User: What are the starting sequences, and how does the binder sit?

Target, VirK protein from Legionella israelensis: MRRLVFSVFATLALSSVQADELTSFPQVANAVAKGKSIHFIFHLNQCTADYTLPRNVVSVKPNAVLLMGNSKITASDRHFTMDEPAYKGVPIYSYAKMNLDAEGHGSLRVDIMHAENYALITSHMFQCPFGKGMKVYS

Starting 63-residue minibinder: GQKLKIYEFKLDGNRATLIVIFDPDDPDKEDEYYLKVTDSNGDPDMRPLNKKEYKKVLAKALQ

In silico complex, binder last:
Amino acid sequence: MRRLVFSVFATLALSSVQADELTSFPQVANAVAKGKSIHFIFHLNQCTADYTLPRNVVSVKPNAVLLMGNSKITASDRHFTMDEPAYKGVPIYSYAKMNLDAEGHGSLRVDIMHAENYALITSHMFQCPFGKGMKVYS
Amino acid sequence: GQKLKIYEFKLDGNRATLIVIFDPDDPDKEDEYYLKVTDSNGDPDMRPLNKKEYKKVLAKALQ
Repeated sequence: MRRLVFSVFATLALSSVQADELTSFPQVANAVAKGKSIHFIFHLNQCTADYTLPRNVVSVKPNAVLLMGNSKITASDRHFTMDEPAYKGVPIYSYAKMNLDAEGHGSLRVDIMHAENYALITSHMFQCPFGKGMKVYS
Repeated sequence: GQKLKIYEFKLDGNRATLIVIFDPDDPDKEDEYYLKVTDSNGDPDMRPLNKKEYKKVLAKALQ
């Protein structure tokens, strides 16, 4: 009669991804067309807006990306939080809408909505020049 | 050119994302480090880390 001693190895492999900065619209369009993951890093202090957020950097990996013709990328993401600085403890959805055109005009719209009924609380628009306020990685 | 490195790991039972932005072609440019920890309050914004904080967080990401 043989008793097997269990020898389960629970190995936690380092999970990391490396991406290169895309510095031209054709590079971004090609990455989108190939179905590659797209990461946006917004440096908001390098954007123009009629509003100042209490934070300087926004990171978004959008779950929806569309190449429109050969001239525009649009992307969006929505996430839940109760830690939005101006609305601490209030359940909200933060909706991010990103646009990049072939001339390098980048933009970010952030809509804050009540999570329970989707009522709009506020909306902010940032104009973020590509390669400066808006950086794209894939 | 600049590169972005992303680590996905567990930090004290919560999902965590560590982002490093660096330029291997420009050693004089300072690296940037950001951390996001998703807990029961949802997805907060990323927060910047200094190099000392980054090293501590990276050590946890590698264990």

Advisor: All structures and binding outcomes here are computed, and none has been checked by experiment. The binder's first strand pairs with target S15 to E21 through backbone hydrogen bonds. Binder L4 rests against target I41 and Y137, I6 against target H39, and Y34 against target V57. Binder N41 to M46 follow a second patch, around target R55, S59 and H79 to E84. Each design alters the template, the best design so far.

User: What does I6→L/L62→V do?

Advisor: Predicted binding is essentially unchanged, so the template stays. In the first strand, L6 keeps its backbone bond to target V17 but leaves target H39, which binder L4 now touches, perhaps compensating. Helix residue L62 only grazes target L14, so valine has little to lose.

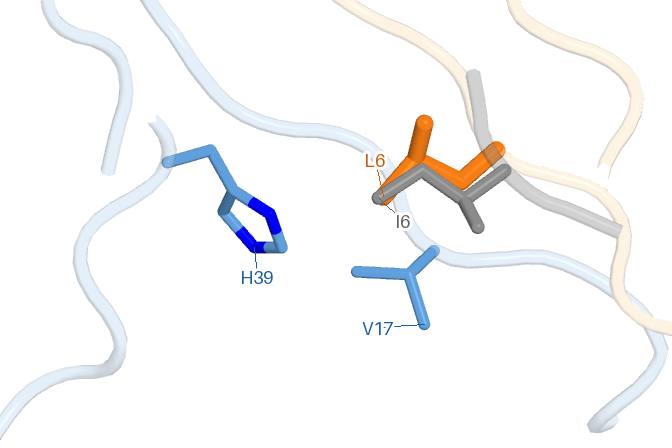
I6→L beside target V17 and H39, with the old side chain gray, the new one orange and target residues blue. Here and below, any dashes link polar atoms that lie close in one sampled model; some don't hold up in repeat predictions, and the text doesn't count them.

User: And Y34→R/Q63→Y?

Advisor: Predicted binding is greatly reduced, and the pair is dropped. The binder no longer has a reliable modelled position. Y34, in the third strand, lies against target V57, while terminal Q63 has no lasting contact. A charge facing that hydrophobic valine is the likelier problem, though the changes are not separated.

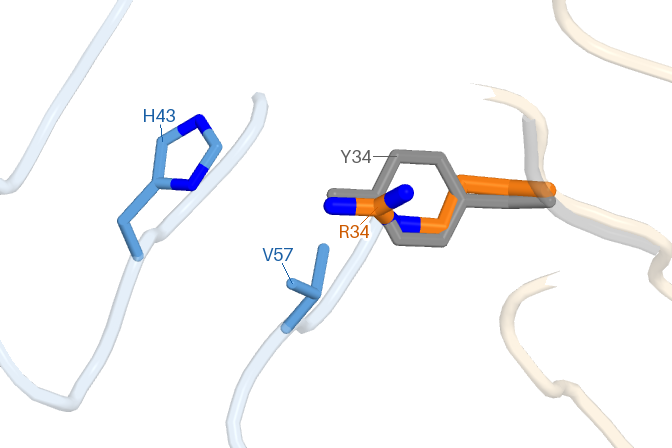
Y34→R, overlaid on the template's pose, near target H43 and V57.

User: What about L4→Q/P44→S?

Advisor: This design is discarded, with sharply reduced predicted binding. No convincing pose emerges. Polar glutamine probably suits target I41 and Y137 less well than leucine does. Binder P44 only brushes target T81, but losing its rigidity could also matter.

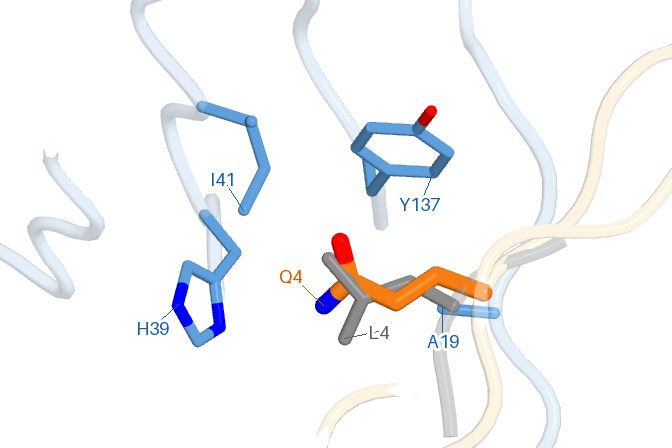
L4→Q with target A19, H39, I41 and Y137.

User: How does Y34→W/G42→L fare?

Advisor: Predicted binding is reduced, and neither change is kept. W34 still meets target V57. In the fourth strand, leucine replaces a glycine lying near target F80 and T81 and reaches target L53 and V110 instead. The pose shifts, separating binder Q2 from target K135 and binder I21 from target I41. The added bulk may gain contacts at the cost of the overall fit.

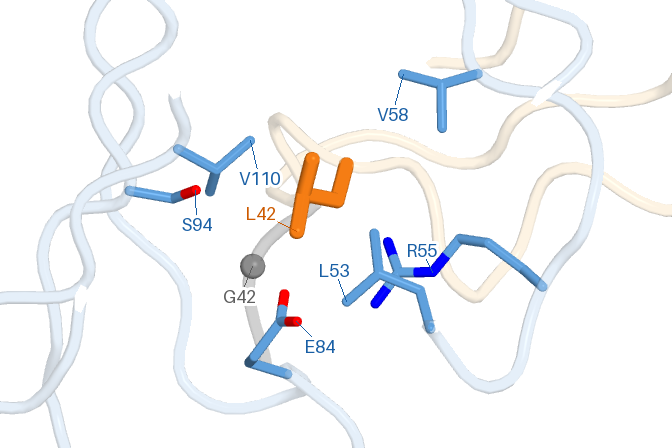
G42→L, with the old binder overlaid on the new pose, among target L53, R55, V58, E84, S94 and V110.

User: What happens with D39→G/D45→E/L62→N?

Advisor: The template stands, as predicted binding is about the same. G39 removes a negative charge near target D83, but E45 gives up the aspartate's salt bridge to target R55. N62 settles against target L14. The gains and losses may cancel, or each may be minor.

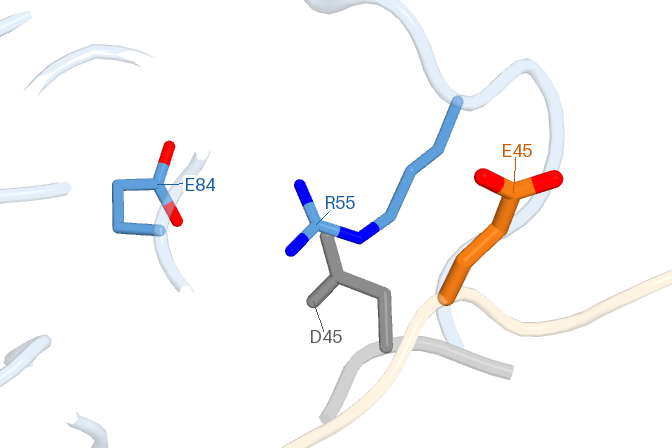
D45→E near target R55 and E84.

User: And Q2→E alone?

Advisor: Predicted binding is improved, and this becomes the template. In the binder's opening loop, glutamate keeps the backbone bond to target E21 and the hydrogen bond to target Y137, while the hydrogen bond to target K135 becomes a salt bridge. That attraction apparently outweighs having the negative E21 close by.

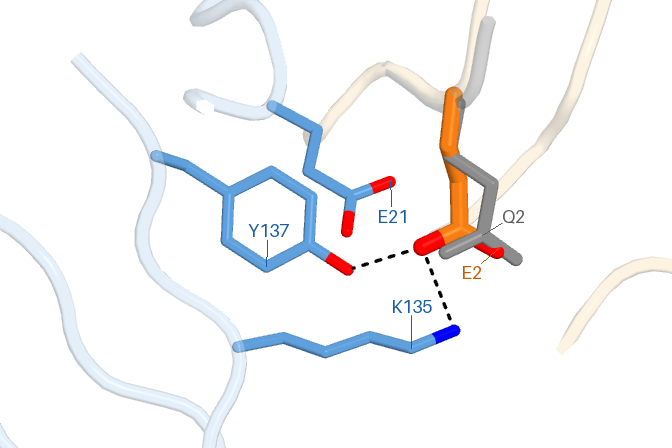
Q2→E with target E21, K135 and Y137.

User: What does M46→V do?

Advisor: It leaves predicted binding reduced, so methionine stays. M46, in the fourth strand, reaches target S59, whereas the shorter, branched valine touches target V57. Binder D43 also loses its backbone bond to target F80. Length and flexibility seem useful here.

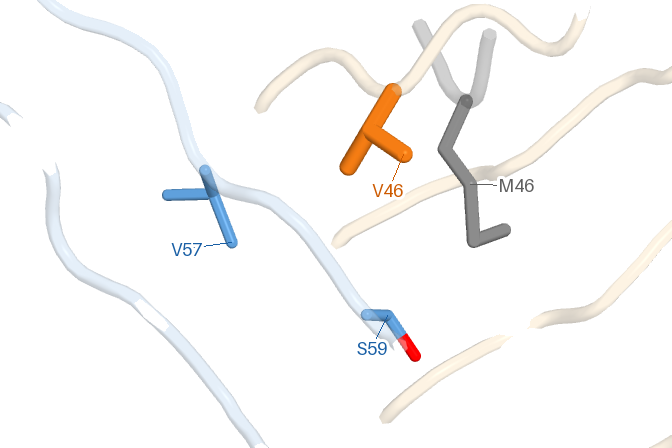
M46→V beside target V57 and S59.

User: What about Q63→M?

Advisor: Predicted binding is effectively unchanged, and Q63 remains. The terminal glutamine has no stable partner, and methionine merely skims target L12, probably too lightly to bury much surface.

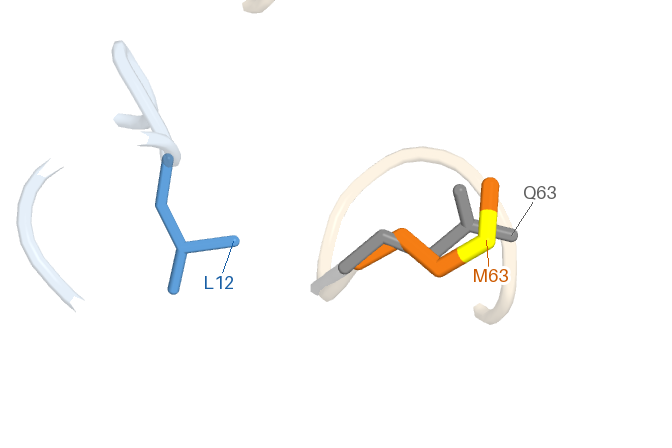
Q63→M near target L12.

User: How about K5→T/I19→L/D43→Y?

Advisor: Together they give improved predicted binding, and all enter the template. T5 hydrogen-bonds to target Q18, where lysine only made side-chain contact. Second-strand residue 19 stays at the fringe of target S59. Y43 gives up the aspartate's contacts with target H79 and F80 and lies across target D83, E84 and P85. A neutral ring plausibly suits this acidic loop better than another acid. Binder K36 also gains hydrogen bonds to target S59, although binder L4 leaves target I41. No one change can be given the credit.

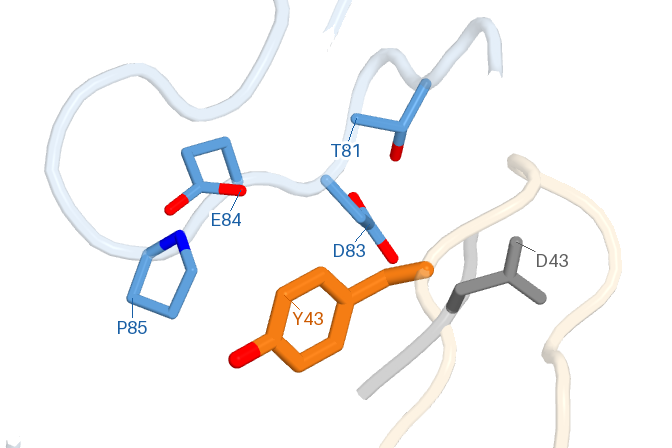
D43→Y, with the old binder overlaid on the new pose, beside target T81, D83, E84 and P85.

User: And L4→S/Y34→F?

Advisor: Predicted binding is steeply reduced, and the template is retained. S4 keeps the backbone bond to target A19 and still touches target Y137, but loses target H39. F34 remains against target V57, while binder K36 loses a hydrogen bond to target S59. As with Q4, a polar replacement for leucine is the suspect, though the missing tyrosine hydroxyl may contribute.

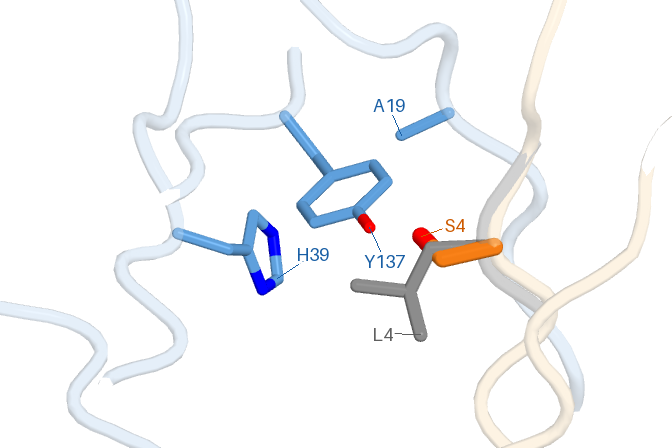
L4→S with target A19, H39 and Y137.

User: What comes of T5→Q/G42→T?

Advisor: The result is reduced predicted binding, so both are set aside. Q5 adds hydrogen bonds to target S16 and V17. However, T42 is no longer near target F80 and T81, binder N41 loses its bond to T81, and binder K36 lets go of target S59. Both designs that enlarge G42 fall behind, suggesting limited room, though each carries another change.

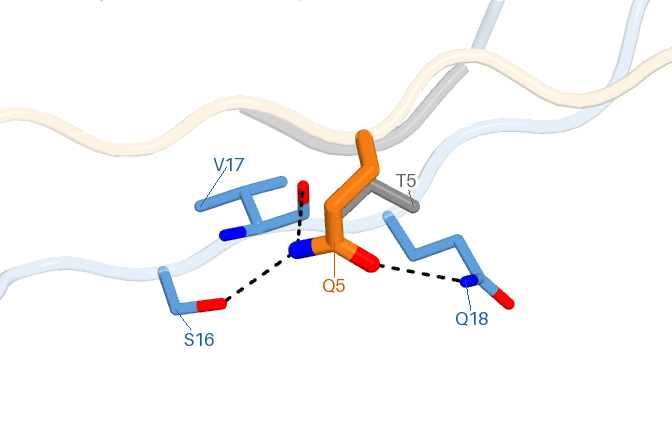
T5→Q beside target S16, V17 and Q18.

User: What does M46→V do on the current template?

Advisor: Once more predicted binding is reduced, and M46 is kept. Methionine now spans target V57, V58 and S59, while valine reaches only V57. Seeing this single change cost something in two settings supports a need for reach.

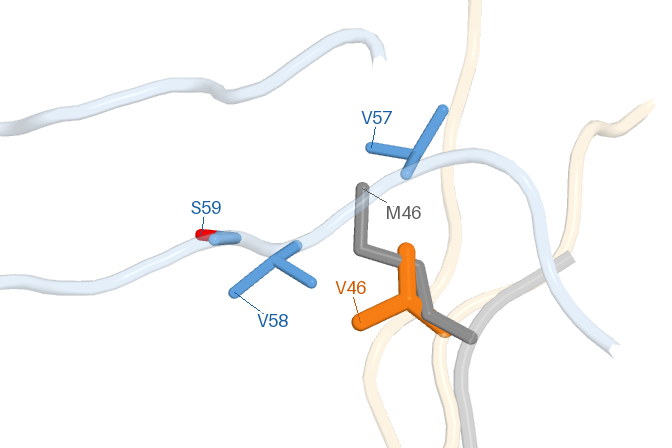
M46→V with target V57, V58 and S59.

User: What about E8→F/T17→E?

Advisor: With this pair predicted binding is improved, making it the new template. In the previous template E8 hardly meets target S15. F8 makes a backbone bond to it and lays its ring along target S15, S16 and V17, while neighbouring binder Y7 gains target L14. Second-strand residue 17 has no persistent target contact before or after, so the ring is the likelier cause, although it is not tested alone.

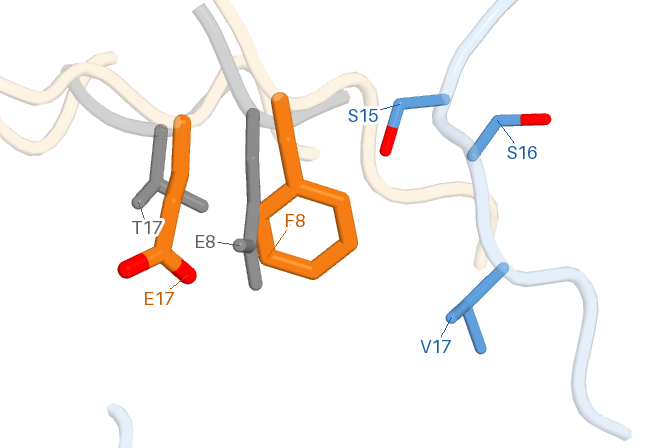
E8→F/T17→E, with target S15, S16 and V17.

User: And F8→L/L19→E?

Advisor: Predicted binding is heavily reduced, and the design goes no further. Its placement on the target is uncertain. Leucine removes the ring lying along target S15 to V17, and E19 puts a charge near hydrophobic target I41, possibly also upsetting the binder's fold. Since earlier templates dock without F8, E19 looks more suspect.

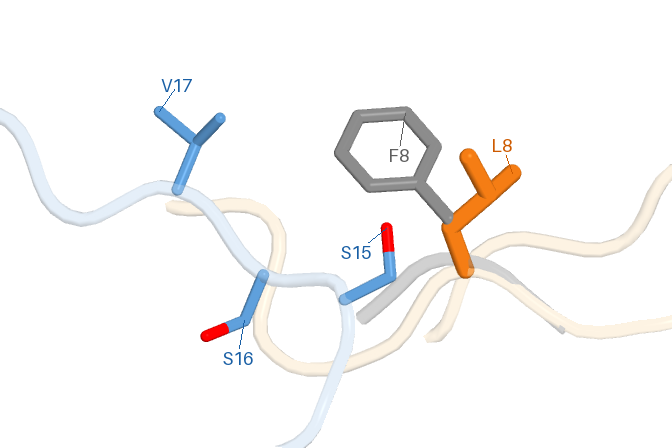
F8→L, overlaid on the template's pose, beside target S15, S16 and V17.

User: What does D45→E do by itself?

Advisor: Predicted binding is virtually unchanged, so D45 stays. The longer glutamate loses the salt bridge to target R55 and finds no steady replacement. That bridge therefore seems to contribute little.

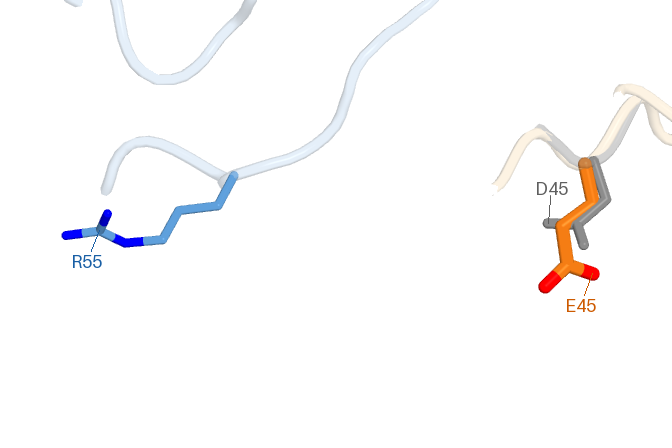
D45→E near target R55.

User: How does E2→Q/I6→L turn out?

Advisor: Here predicted binding is reduced, and the template holds. Q2 keeps target E21 and Y137 but loses the salt bridge to target K135. L6 retains target V17 and H39, while binder Y7 and L62 come away from target L14. Given the earlier gain from Q2→E alone, the lost charge is the probable cause.

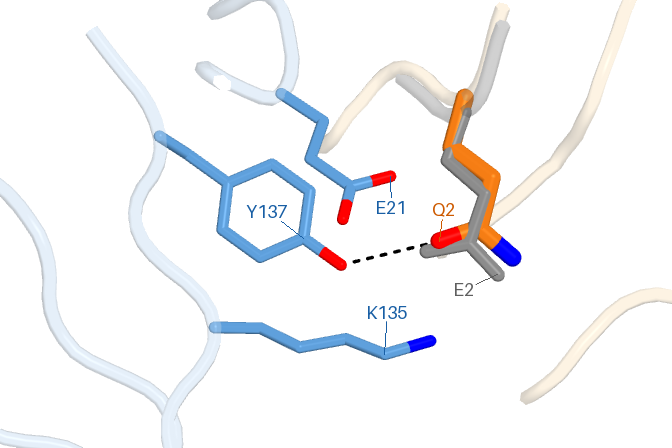
E2→Q with target E21, K135 and Y137.

User: Which design is best overall?

Advisor: It is the one carrying Q2→E/K5→T/E8→F/T17→E/I19→L/D43→Y. Its predicted binding is greatly improved over the start, and its interface is modelled with confidence.

Final sequence: GEKLTIYFFKLDGNRAELLVIFDPDDPDKEDEYYLKVTDSNGYPDMRPLNKKEYKKVLAKALQ

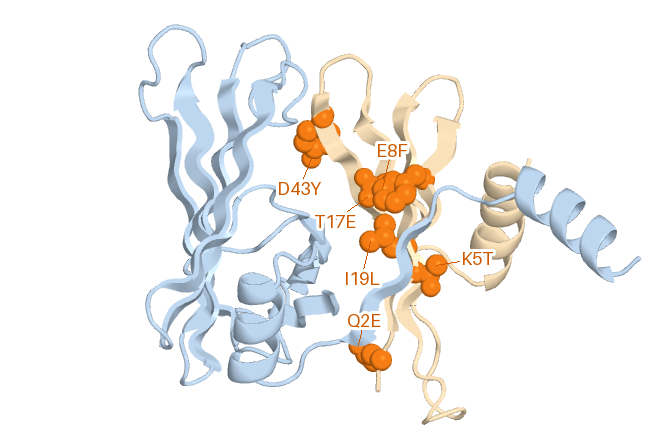
The final complex, with the target pale blue, the binder pale orange and side chains that differ from the start as orange spheres.

User: What does this target want from a binder?

Advisor: The predictions favor a first strand paired with target S15 to E21, with an acid at binder position 2 for target K135, and a long, flexible side chain such as M46 across target V57 to S59. Those two side-chain preferences rest on single changes.

Less certainly, because they come from combined changes, the predictions favor hydrophobic L4 against target H39 and Y137, aromatic F8 along target S15 to V17, Y34 against target V57, and neutral Y43 over target D83 to P85, with T5 beside target Q18. They disfavor polar residues at binder position 4, charges at 19 and 34, bulk at 42 and a short valine at 46. Binder positions 45, 62 and 63 appear tolerant of the replacements tried, and extra contacts seem not to help when the rest of the interface loosens.